Target, a DUF4253 domain-containing protein from Cyanobacteriota: MVQRIEEILGNTITEYTPNAIKFQGLSLATLEEIVKDGHTTTSASFNAAPSVGLFIEFGQRCQEKGLIVNFDGVAFTKTDNPDLVVDAITVIGVEDLDFVGEFVKFVWGCDELEINSQKLYAWWD

Starting design, a 66-residue minibinder: RPPPFVLPPVDPDDDAAIDDVLERLRRQSLESGTLRANIPFVDTPVVEERMAAAVVGILEEIRAAQ

The binder lays a short strand, Leu35 to Ala37, alongside a target strand bearing the acidic Asp111, Glu112 and Glu114. The binder's next loop passes the target's Trp108, and its second helix rests against the target helix containing Leu97, Val100, Val104 and Lys105. Residues numbered above 66 are the target's, and the rest are the binder's unless stated otherwise. All structures and binding outcomes here are a model's in silico predictions, not measurements.

What does Arg36Glu do in the binder's strand? It ranks far lower than the start and is dropped. Arginine forms a salt bridge with the target's Glu112 and lies against Glu114. Glutamate gives up both contacts and puts a negative charge near Glu114, so repulsion probably compounds the loss.

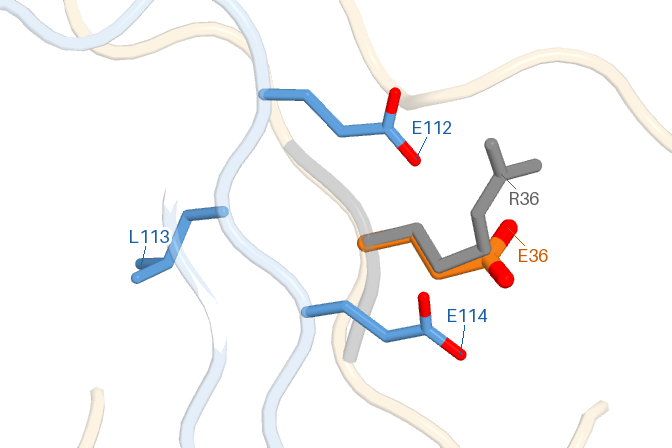
Arg36Glu is shown with the old side chain in gray, the new one in orange and the target's Glu112, Leu113 and Glu114 in blue. In every panel, a dashed line is a polar contact in that particular model; a bond that most other predictions lack is treated as absent in the text.

How does Glu48Leu fare in the second helix? The ranking hardly moves, and the start remains the current lead. Leucine rests against the target's Lys105 and Trp108 just as glutamate does. Nearby, Glu49 gains packing against Lys105, while Val42 loses its backbone hydrogen bond to Trp108 and Val47 loses contact with that residue.

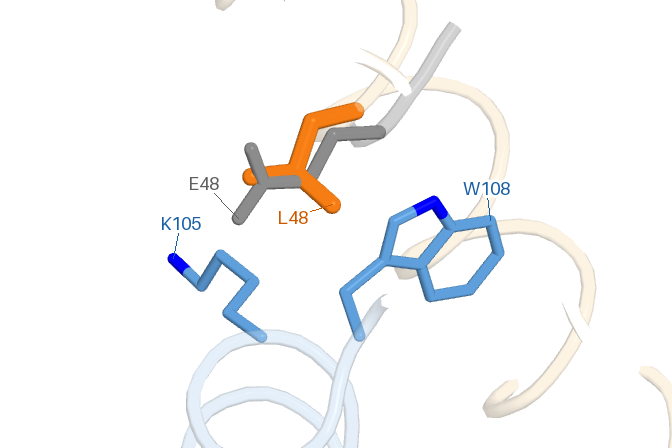
Glu48Leu appears beside the target's Lys105 and Trp108.

What happens with Arg36Tyr? The design is more likely to bind, by the model, and becomes the current lead. Tyrosine replaces the salt bridge to the target's Glu112 with a hydrogen bond and lies against both Glu112 and Glu114. A positive charge thus seems optional here, perhaps because a broad ring with a polar tip can cover the glutamates while still bonding to one.

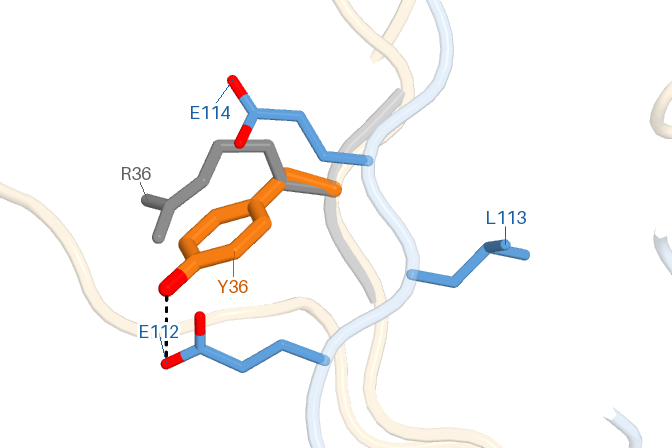
Arg36Tyr is seen with the target's Glu112, Leu113 and Glu114.

Does Phe41His, in the loop after the strand, make a difference? It ranks about level with the current lead and is not kept. Phenylalanine only grazes the target's Trp108 and Gly109, whereas histidine sits against Gly109 and hydrogen-bonds to its backbone. Ile39 loses its own backbone bond to Gly109, so the two changes may cancel.

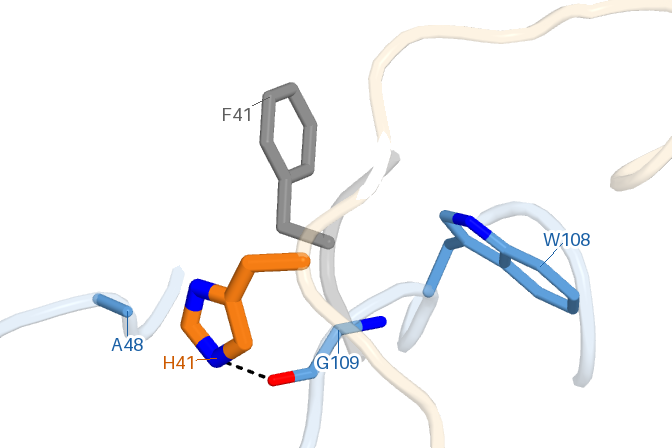
Phe41His is drawn with the target's Ala48, Trp108 and Gly109.

What about Gly33Arg and Glu48Ile in one step? The modelled interaction stays much the same, and neither is carried forward. Arginine, just before the strand, makes no more of the target's Asn116 than glycine does. Isoleucine keeps the contact with Trp108 but not with Lys105. Elsewhere, Pro40 gains a backbone hydrogen bond to Trp108, while Thr34 loses its bond to Asn116 and Ile39 its bond to Gly109.

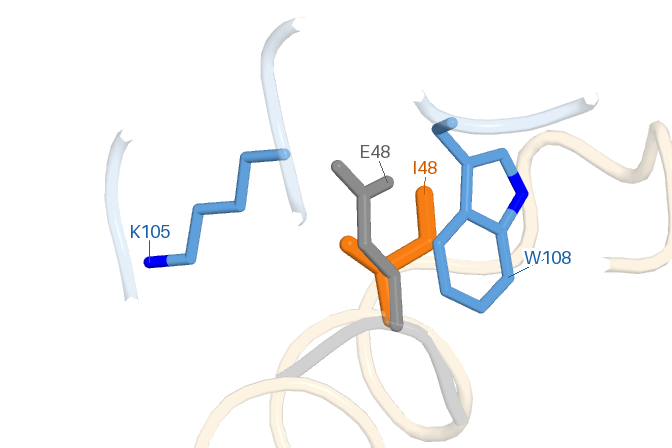
Glu48Ile is shown next to the target's Lys105 and Trp108.

How does the strand respond to Tyr36Asn? The modelled interaction gets much weaker, so tyrosine stays. Asparagine scarcely reaches the target's Glu112 and Glu114, losing the hydrogen bond and the packing, and a new salt bridge from Arg1 to Glu112 does not make up for it. With arginine and glutamate also in view, position 36 appears to need a long side chain that can donate a hydrogen bond.

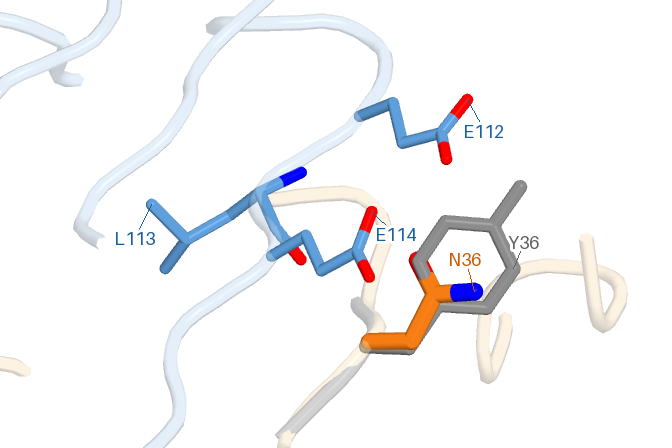
Tyr36Asn appears with the target's Glu112, Leu113 and Glu114.

What comes of Ala37Phe, one residue along? It underperforms in silico by a wide margin and is discarded. The backbone hydrogen bond with the target's Leu113 survives, and the ring adds packing on that residue. However, Leu35 loses its contact with Leu113, and the bonds from Thr34 to Asn116 and from Ile39 to Gly109 disappear. The bulky ring probably crowds its neighbors out of position.

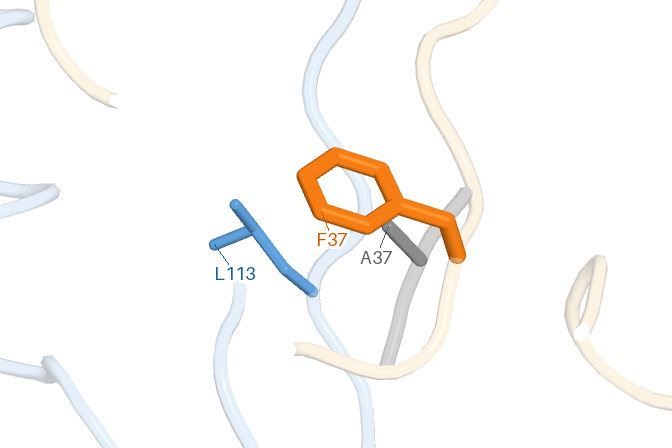
Ala37Phe is seen beside the target's Leu113.

Does Ile39Leu, which moves the branch of a loop side chain, matter? It is predicted to be tolerated, with no clear gain, so isoleucine remains. Leucine preserves the packing against the target's Trp108, Cys110 and Leu113 and the backbone bonds to Gly109 and Cys110. It also reaches Val107, while Val42 loses its bond to Trp108. Either hydrophobic shape seems to fit.

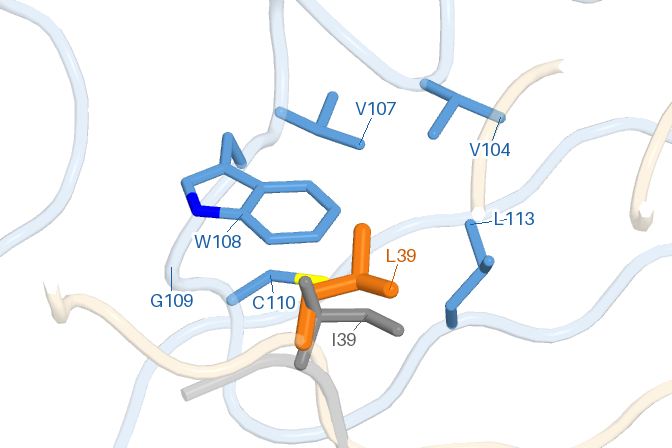
Ile39Leu is drawn among the target's Val104, Val107, Trp108, Gly109, Cys110 and Leu113.

What does Gly33Tyr change? The design ranks about the same, and the current lead stands. Like glycine and arginine, tyrosine only brushes the target's Asn116, suggesting that side chains here have little to engage. A few contacts elsewhere lapse, including Thr34's hydrogen bond to Asn116, at no evident cost.

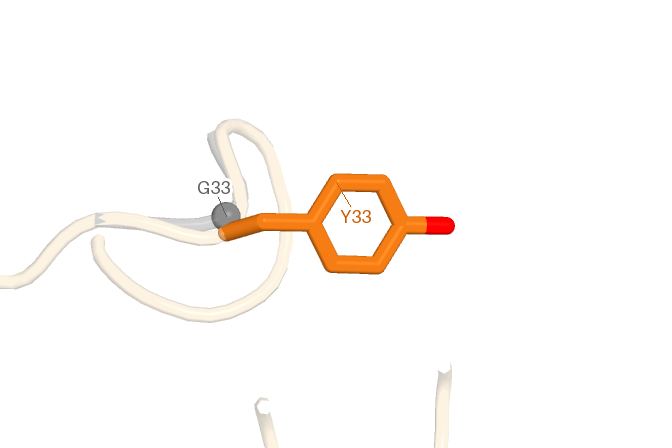
Gly33Tyr is shown with no target residue close enough to draw.

And Thr34Leu, at the entrance to the strand? This variant is less likely to bind, by the model, and threonine is retained. Threonine lies against the target's Glu114 and Asn116 and hydrogen-bonds to the latter, while leucine merely skims Ile115 and Asn116. Leu59 also loses touch with Asn116. Since other steps lose that hydrogen bond without penalty, the lost packing may be the larger factor.

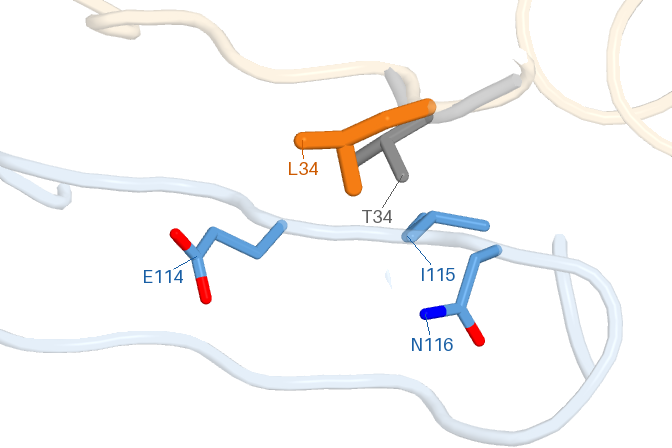
Thr34Leu appears with the target's Glu114, Ile115 and Asn116.

How do the loop mutations Pro4Leu and Pro40Ser fare together? The pair outperforms the current lead in silico, and both are carried forward. Position 4 stays at the fringe of the target's Asp111. Pro40 makes little contact, whereas Ser40 rests against Asp111 and forms a backbone hydrogen bond with Cys110. Serine has the backbone NH that proline lacks, which could explain the gain, but neither mutation is tested alone.

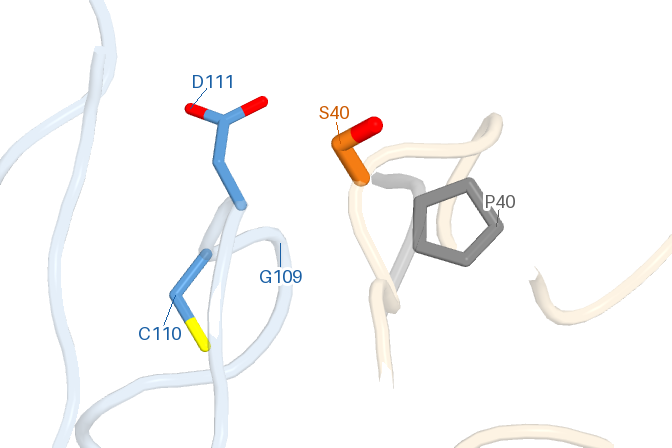
Pro40Ser is seen with the target's Gly109, Cys110 and Asp111.

What follows from reversing a charge with Glu48Lys? The modelled interaction is essentially unchanged, and glutamate stays. In the current lead, Glu48 touches the target's Trp108, and lysine touches both that residue and Lys105. A positive charge next to Lys105 might be expected to repel, so the result suggests that charge counts for little here.

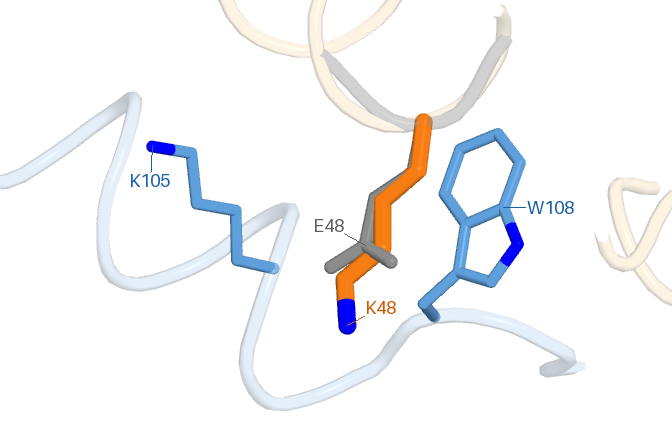
Glu48Lys is drawn beside the target's Lys105 and Trp108.

What about Glu60Gln, farther along the second helix? It ranks on a par with the current lead and is left behind. Both side chains lean on the target's Leu97, probably through the short hydrocarbon stretch they share, which would make the terminal charge dispensable.

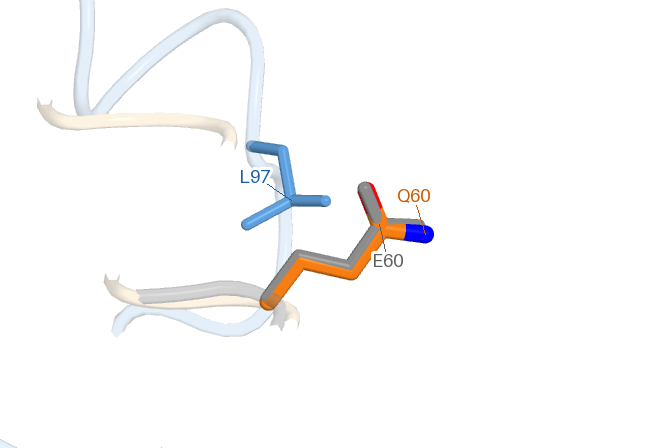
Glu60Gln is shown next to the target's Leu97.

How does the strand take Ala37Ser? The mutation is predicted to be tolerated but brings no advantage, so alanine remains. Serine keeps the backbone bond with the target's Leu113, although Asn38 loses its bond to Asp111 and Ser40 its contacts with Cys110 and Asp111. Set against phenylalanine, this suggests that small size matters more than polarity at position 37.

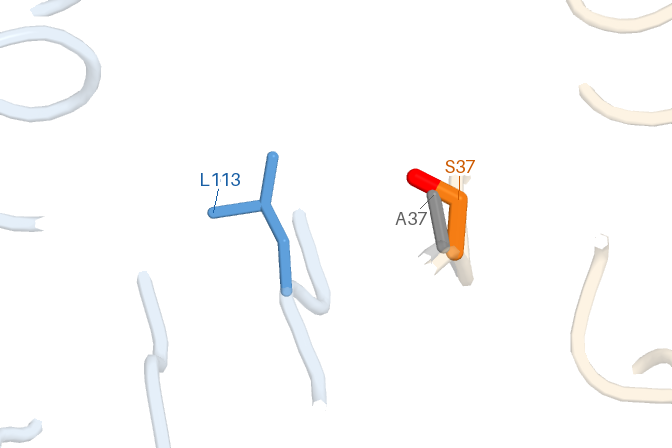
Ala37Ser appears with the target's Leu113.

Does Asn38His, just past the strand, shift the ranking? Not appreciably, and the current lead is unchanged. Histidine still lies against the target's Asp111 but lacks asparagine's hydrogen bond to its backbone. Ser40 picks up a bond to Asp111, which may compensate.

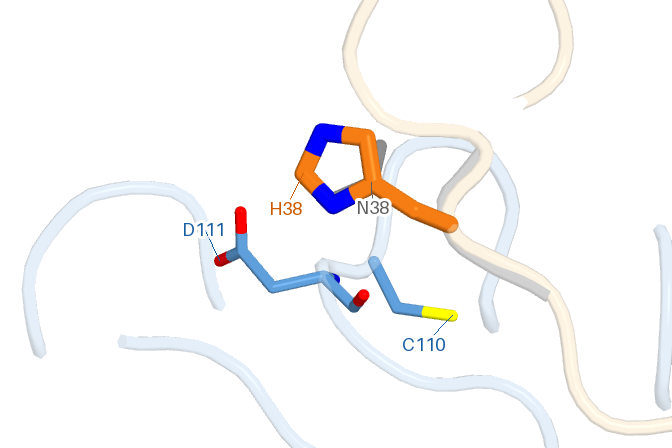
Asn38His is seen beside the target's Cys110 and Asp111.

What does Val55Ala do on the target-facing side of the second helix? The modelled interaction gets stronger, making this the current lead. Valine presses against the target's Val104 and Ile115, which alanine hardly reaches. Ala52 gains contact with Gly101, while Ser40, Leu59 and Arg63 each lose some contact. These changes do not readily explain the gain, though a smaller side chain might let the helix settle more comfortably.

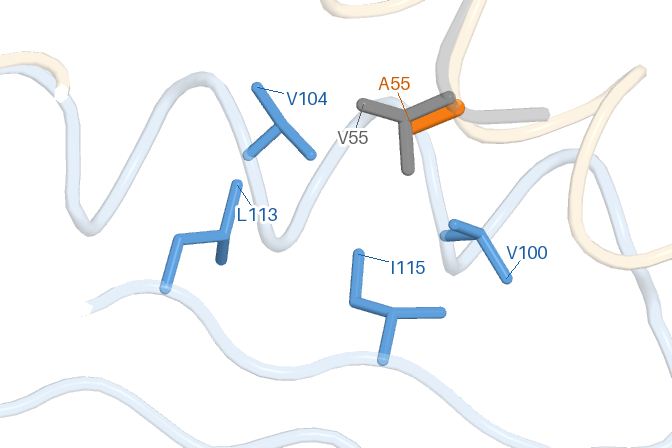
Val55Ala is drawn with the target's Val100, Val104, Leu113 and Ile115.

Where does Glu48Arg rank? It comes out about even with the current lead and is not adopted. Arginine lies against the target's Lys105 and Trp108 as glutamate does, and Leu7 gains a contact with Trp108. Every residue tried at position 48 touches that tryptophan, so some aliphatic surface may be all that is needed.

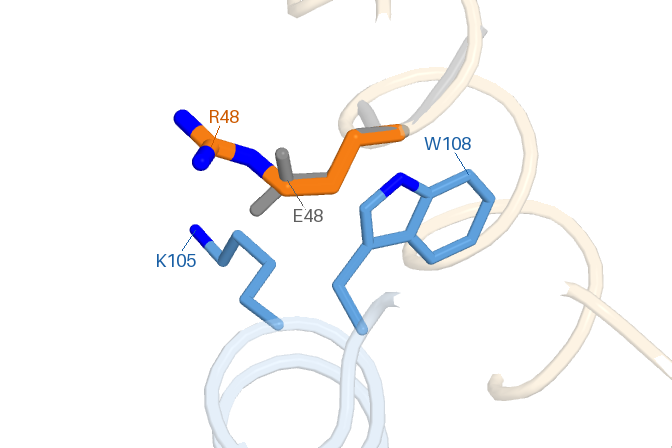
Glu48Arg is shown with the target's Lys105 and Trp108.

The best design overall carries Pro4Leu, Arg36Tyr, Pro40Ser and Val55Ala. It ranks far higher than the start, and its interface is predicted with confidence. Its sequence is: RPPLFVLPPVDPDDDAAIDDVLERLRRQSLESGTLYANISFVDTPVVEERMAAAAVGILEEIRAAQ

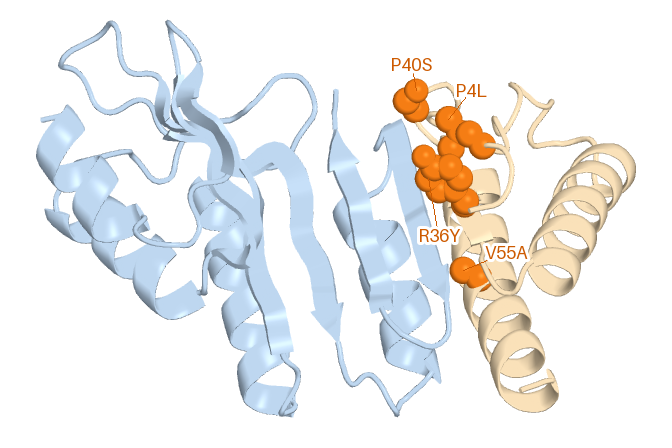
The whole final complex has the target in pale blue and the binder in pale orange, with side chains that differ from the start as orange spheres.

What, then, does this target want from a binder? The predictions favor backbone pairing from Leu35 and Ala37 to the target's Ile115 and Leu113, continued by Ile39 and Ser40 to Cys110, though serine's apparent benefit is seen only together with Leu4. Position 36 does best with tyrosine across Glu112 and Glu114, with arginine second. Threonine is preferred to leucine at 34, position 37 suits a small residue, and either isoleucine or leucine serves at 39.

In the second helix, Met51, Ala52, Val56 and Leu59 cover a largely hydrophobic surface that includes the target's Leu97, Val100, Val104 and Trp108, and Glu49 pairs with Lys105, though none of these positions is varied. Alanine is favored over valine at 55, while the mutations tried at 33, 38, 41, 48 and 60 make little difference. The predictions weigh most heavily against an acidic or short polar residue at 36 and a bulky ring at 37.